User: A tryptophan on a helix marks this site on a JAB domain-containing protein from Fibrobacter. What should a 90-residue minibinder offer it?

Target: MPSLLQKIEPIMYLPLKRGKMFKVVFSNWMMKRIARIQKSVLTNYESGGMLFGVIRPGELTISFATPAYPDDKRSKTEFVRRDKRHLKVLDSVQRRFGGTIGYLGEWHSHPECDPHPSGVDKKGWNAVEKKSGKPIVFLIIGSEKVYLECRI

Starting binder: MIFKKKLKAETLSYNGKEIKNPEVDLELDFGKDQVFAKLKVGGILFPKGVAHGSIEGDYVDLVYPIGDQYILITFKDAKELKEVVRKYLK

Here is the predicted structure of the unmutated complex.
């Protein structure tokens, strides 16, 4: 699975086989939101939500994301997206856009500098991928770096 | 419940373009199942639509779909708006 663990950049390139690269672009809005999350991630419970944006050949743009909502399950070691408001946003996107802006994947935070996916994270991601298909993006936000995985 | 106020946003994004510190006329109608927004920026009145709000610390973010695009608005230190969104978020 193509993945990166590095400081967030507006454009990140995931290496593919045979010297090819897959391009992930973060909107300015996403860059600002990630910075806000990173400033407090070491002291907060895990947060998370859905990612939305545009898919093009060899590239995707993460345009915006849902925040954690009050009914989500949050602890120092776990985030479970369960608040109905995430789905209300998804419904709004699906009803308004026939493929221009769509669901891209999931994000959550880890209260650590260099976030690594857990076995629980990977199992949850496998379930989301089975339901949503590819391409799909998984993002973990730590205080200094992010973990970015794209399943293409 | 209707919230109507002239506010200064930190940023507003629409159609890939960002405006810093715009003055906005914002109206939010908190219904039973949905929040409806009306927005006027620089003399331009945007169509009424469903808005989705969130709070992160001192920030209130609104996602407001229009046609096949989104308006994304960030307010910083907008305490009255934050309290209303916290109380009536759908």
């Amino acid at each position: 699975m193509p993945s990166l663990l590095q400081k967030i950049e507006p454009i990140m390139y995931l290496p593919l086989k045979r010297g090819k690269m897959f391009k992930v672009v973060f909107s300015n809005w996403m860059m600002k939101r990630i910075a806000r999350i990173q400033k407090s991630v070491l002291t907060n419970y895990e947060s998370g939500g859905m990612l939305f944006g545009v898919i093009r050949p060899g590239e995707l743009t993460i345009s915006f994301a849902t925040p954690a909502y009050p009914d989500d399950k949050r602890s120092k070691t776990e985030f479970v997206r369960r608040d109905k408001r995430h789905l209300k946003v998804l419904d709004s996107v699906q009803r308004r856009f026939g493929g221009t802006i769509g669901y891209l994947g999931e994000w959550h935070s880890h209260p650590e500098c260099d976030p690594h996916p857990s076995g629980v994270d990977k199992k949850g991601w496998n379930a989301v991928e089975k339901k949503s298909g590819k391409p799909i993006v998984f993002l973990i936000i730590g205080s200094e770096k992010v973990y970015l995985e794209c399943r293409i | 419940m209707i919230f109507k106020k002239k506010l200064k946003a930190e940023t507003l994004s629409y159609n890939g373009k960002e405006i810093k510190n715009p003055e906005v006329d914002l109206e939010l109608d908190f219904g039973k199942d949905q929040v409806f927004a009306k927005l006027k920026v620089g003399g331009i009145l945007f169509p009424k639509g469903v808005a989705h709000g969130s709070i992160e610390g001192d920030y209130v973010d609104l996602v407001y779909p229009i046609g096949d695009q989104y308006i994304l608005i960030t307010f910083k230190d907008a305490k009255e708006l934050k309290e209303v969104v916290r109380k009536y978020l759908k």

Reply: Around that tryptophan, W29, the target presents aromatic F64 and F97 and positively charged R33, R36 and R96. The binder meets them mainly with its strands. Every structure and binding outcome discussed here is computed, not measured.

User: Binder L72, on strand 8, rests against target W29 and F64. How does L72->F affect the thermodynamic favourability of binding?

Reply: It is predicted to go down, so the start remains the incumbent, the best design so far. No reliable bound arrangement emerges, so crowding by the larger ring is only a guess.

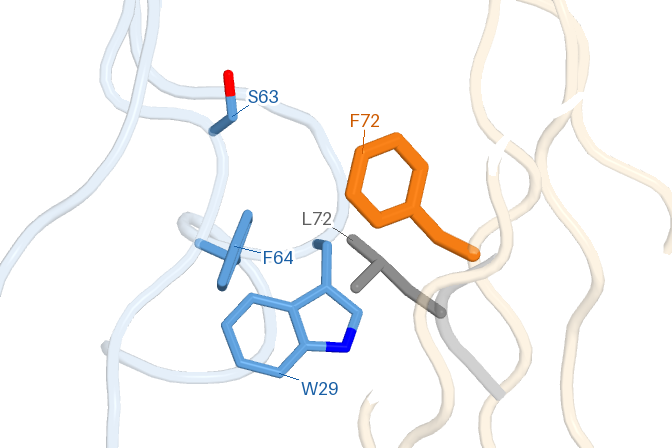
L72->F, with the old side chain gray, the new one orange, and target W29, S63 and F64 blue. Here and below, any dashes link polar atoms that lie close in one sampled model; the text counts only contacts that most of the models share.

User: Binder P65, on strand 7, touches target R96 and makes a backbone hydrogen bond with it. Does P65->L weaken or strengthen the association?

Reply: It strengthens the modelled association, and this design becomes the incumbent. Leucine loses the hydrogen bond but reaches target S92 and F97 as well as R96, probably burying more nonpolar surface.

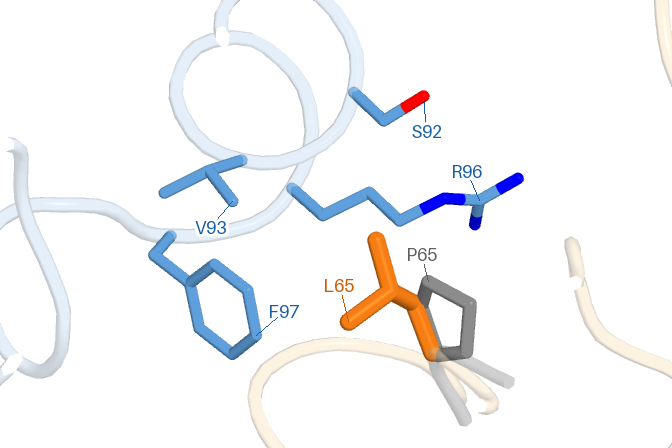
P65->L beside target S92, V93, R96 and F97.

User: With L72->P replacing the leucine against target W29 and F64, does the binder hold on more tightly?

Reply: Seemingly not; its predicted grip loosens. Proline keeps W29 but misses F64. Binder T74 gains a hydrogen bond to W29, while binder E56 loses its salt bridge to target R36. Proline, short and lacking a backbone NH, may compromise both the packing and the strand.

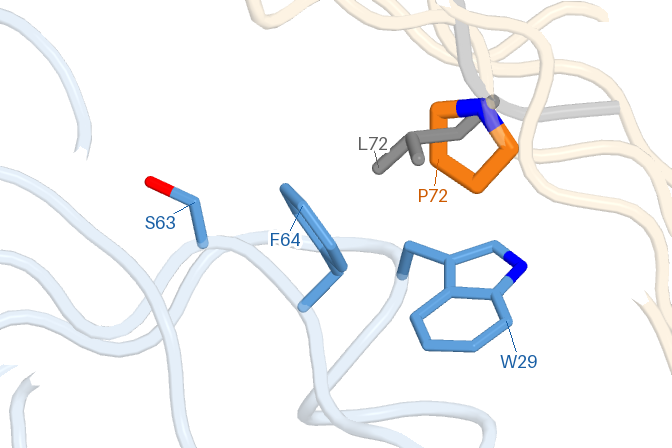
L72->P beside target W29, S63 and F64.

User: Binder V63, on strand 7, contacts target F64. Does binding get worse or better with V63->L?

Reply: Far better, by prediction, and the mutation is carried forward. Leucine contacts the same F64, while binder D61 loses contact with target W29 and binder Y70 loses a hydrogen bond to target S63. Those changes don't explain the gain; perhaps the longer side chain fills the space beside the ring more snugly.

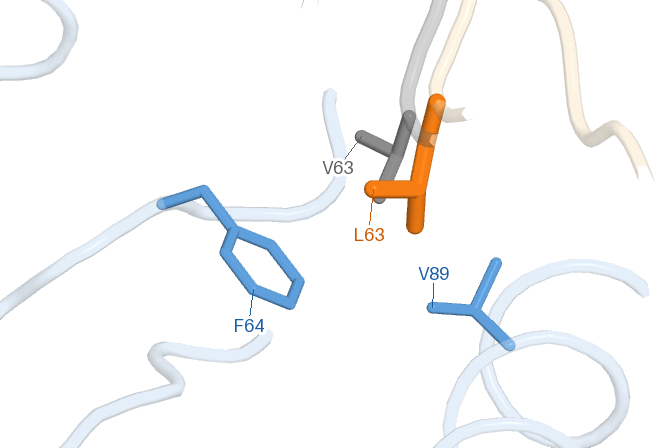
V63->L beside target F64 and V89.

User: Binder Y59, also on strand 7, lies against target R36. What does Y59->W do to the favourability of binding?

Reply: It is predicted to be about unaffected, so tyrosine stays. Tryptophan also lies against R36, suggesting that either ring gives arginine an adequate flat surface.

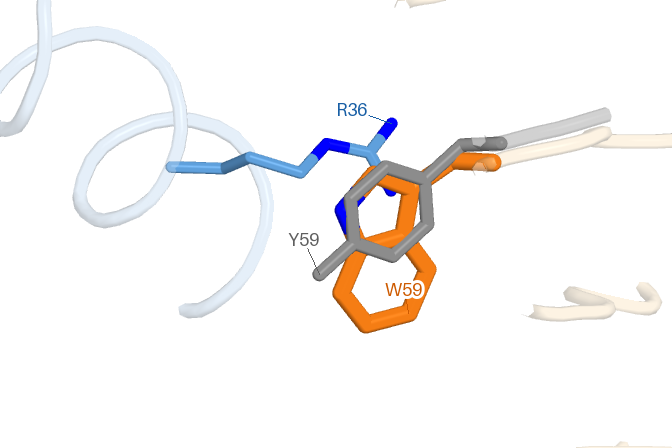
Y59->W beside target R36.

User: Binder G53, on strand 6, only grazes target Y69. Does G53->P weaken or strengthen the association?

Reply: It strengthens it in the prediction, making a new incumbent. Proline still only grazes Y69, but L89, on the binder's helix, now meets target P70 and R85. The benefit may be indirect, with a more constrained backbone settling the binder so that its helix reaches the target.

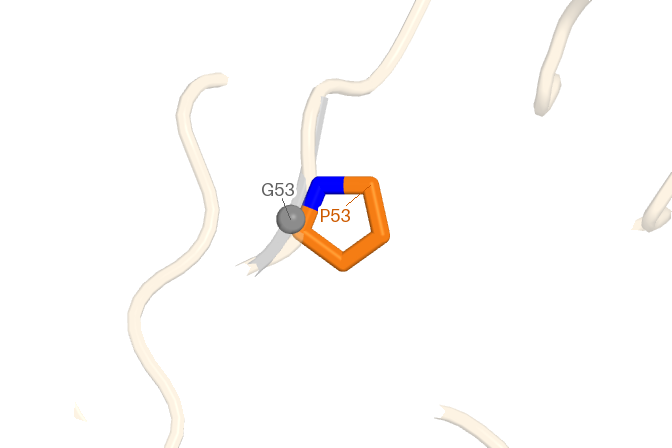
G53->P, with no target residue close enough to be drawn.

User: Binder L65 now sits against target S92, R96 and F97. Does the reversal L65->P give a tighter hold?

Reply: Seemingly not; the computed grip loosens greatly, so leucine stays. Proline retains only R96, and binder H52 loses contact with target K88. This agrees with the earlier substitution: leucine's wider reach appears to matter.

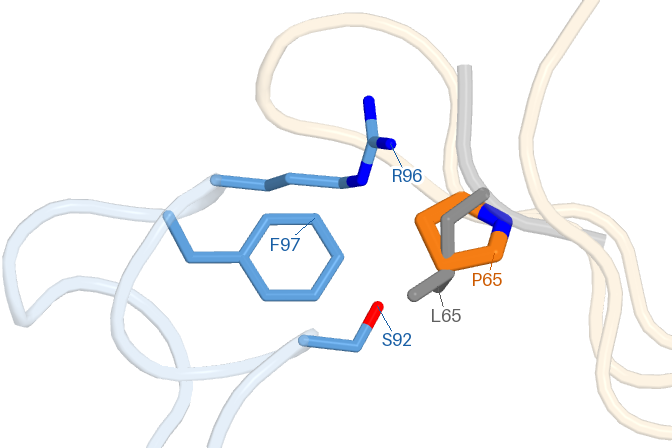
L65->P beside target S92, R96 and F97.

User: Binder D68, in a loop, just brushes target R96 and F97. Is binding worse or better with D68->H?

Reply: Most likely neither, according to the prediction, and the incumbent stands. Histidine hydrogen-bonds to the backbone of R96, but such a bond may merely replace one with water.

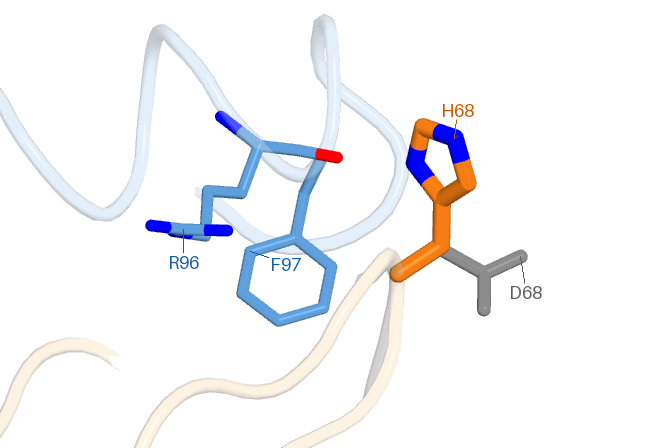
D68->H beside target R96 and F97.

User: Binder E18, on strand 3, forms a salt bridge with target K32. How does the favourability of binding respond to E18->I?

Reply: It is expected to stay about level, so the mutation is not kept. Isoleucine rests against target N28 and K32, and that packing may roughly offset the lost charge pair.

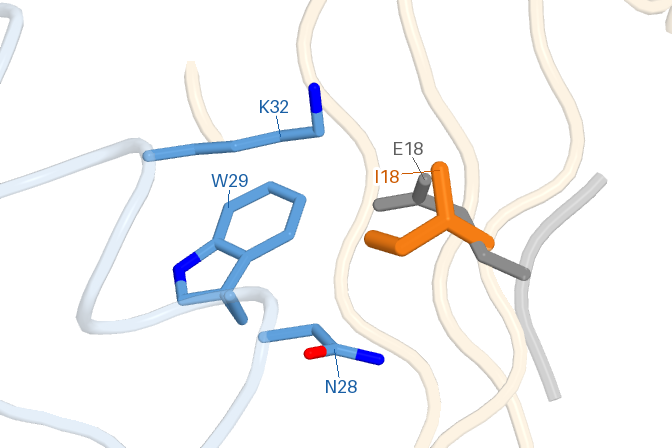
E18->I beside target N28, W29 and K32.

User: Y59->A removes the binder's ring from target R36. Is the association weakened or strengthened?

Reply: Weakened, as modelled. Alanine still touches R36, but binder E56 loses its salt bridge there. Binder E10 pairs with R36 instead, and binder E56 and D61 gain contacts with target R33 and W29, respectively. Apparently these cannot make up for a broad aromatic face.

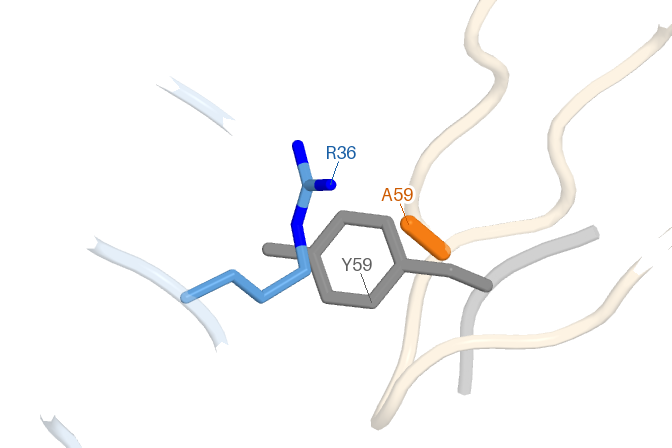
Y59->A beside target R36.

User: Y59->D swaps that same ring for a negative charge beside target R36. Does this design hold on more tightly?

Reply: Seemingly not; its predicted hold is looser than the incumbent's. Aspartate forms a salt bridge with R36, and binder V50 gains contact with target R96, but binder E56 again loses its bridge. The design probably trades one charge pair for another while giving up the ring's packing.

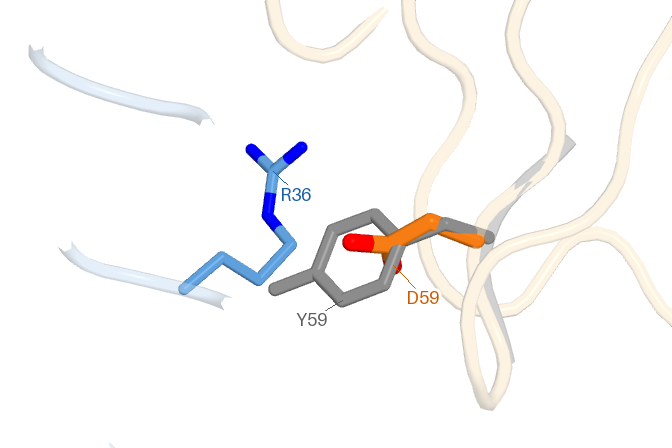
Y59->D beside target R36.

User: Binder H52, on strand 6, nestles against target K88, V89 and S92 and hydrogen-bonds to S92. Does binding get worse or better with H52->L?

Reply: Far worse, the prediction says. Leucine keeps only V89, while binder L65 loses target S92 and binder E56 loses its bridge to target R36. New contacts elsewhere, including a salt bridge from binder D33 to target K88, do not compensate. This partly polar spot likely suits histidine's flat, hydrogen-bonding ring, and leucine offers neither feature.

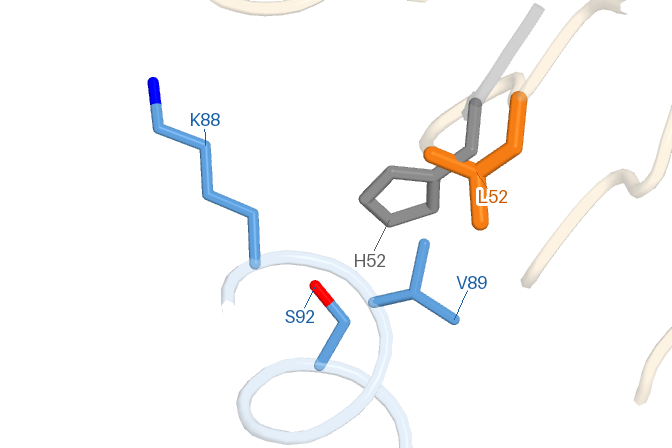
H52->L beside target K88, V89 and S92.

User: Binder V50, on strand 6, scarcely reaches target S92 and R96. How does V50->R affect the favourability of binding?

Reply: The computed favourability is much the same, so valine stays. Arginine hydrogen-bonds to S92, but ordering a long, positive side chain near target K88 and R96 may cancel the benefit.

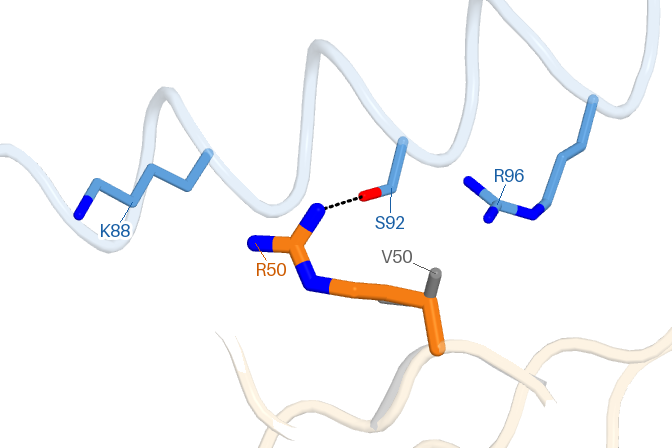
V50->R beside target K88, S92 and R96.

User: Y59->G removes the whole side chain that lies against target R36. Does that weaken or strengthen the association?

Reply: It weakens the predicted association. Glycine has no lasting target contact. Binder E56 exchanges its salt bridge with R36 for a backbone hydrogen bond and touches target R33, while binder V50 meets target R96. As with alanine and aspartate, the bridge goes when the ring goes, suggesting that the ring helps position R36.

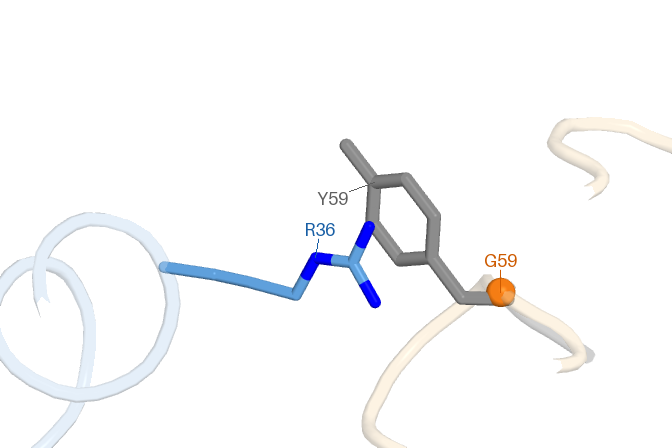
Y59->G beside target R36.

User: Binder Y64, on strand 7, makes no consistent contact with the target. Does Y64->L tighten the grip?

Reply: Seemingly not; the modelled grip stays similar, and the incumbent remains. Leucine makes no consistent contact either, although binder L65 gains target V93 and binder L89 loses target P70. Side chains alternate sides along a strand, so this one probably faces away from the target.

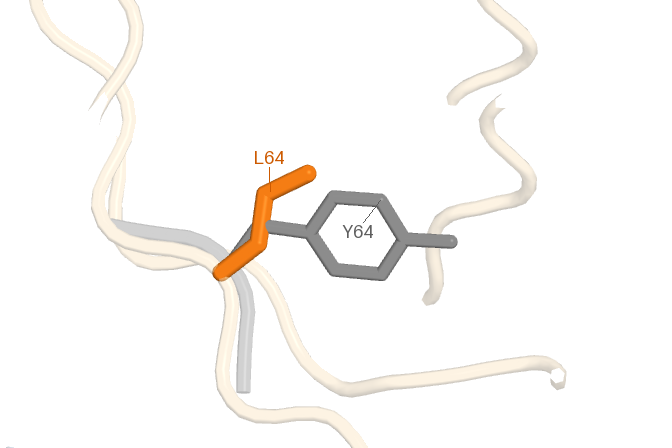
Y64->L, with no target residue near enough to be shown.

User: Which design comes out best overall?

Reply: The one carrying G53->P, V63->L and P65->L. It is predicted to bind far better than the start, with a confidently modelled interface.

Its sequence: MIFKKKLKAETLSYNGKEIKNPEVDLELDFGKDQVFAKLKVGGILFPKGVAHPSIEGDYVDLLYLIGDQYILITFKDAKELKEVVRKYLK

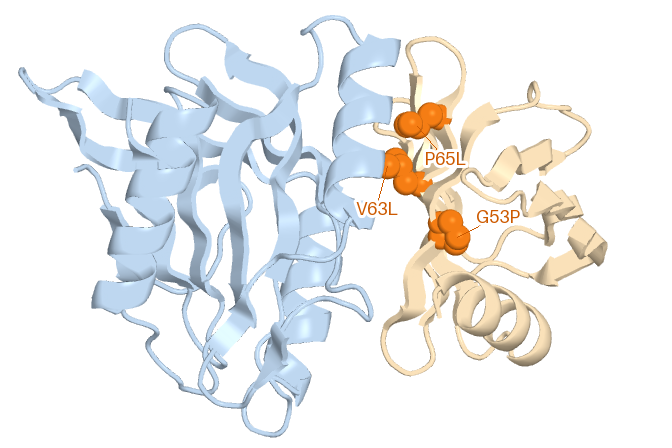
The whole final complex, with the target pale blue, the binder pale orange, and side chains that differ from the start as orange spheres.

User: What does this target want from a binder?

Reply: The predictions favour leucines against the target's aromatic residues: binder L63 on F64, binder L65 on F97 and nearby S92 and R96, and binder L72 on W29 and F64. Binder Y70 also covers target F64, F97 and I101, though no mutation tests it.

For the more polar parts, they favour histidine at binder position 52, hydrogen-bonded to target S92, and tyrosine or tryptophan at 59, against target R36. Binder E56 and D61, also untested, supply salt bridges to that arginine. Proline is favoured at binder position 53, possibly because it helps bring the helix into contact.

The substitutions at binder positions 18, 50, 64 and 68 make little predicted difference, even where they add a hydrogen bond. What the predictions disfavour is phenylalanine or proline at 72, alanine, aspartate or glycine at 59, and, most strongly, proline at 65 or leucine at 52.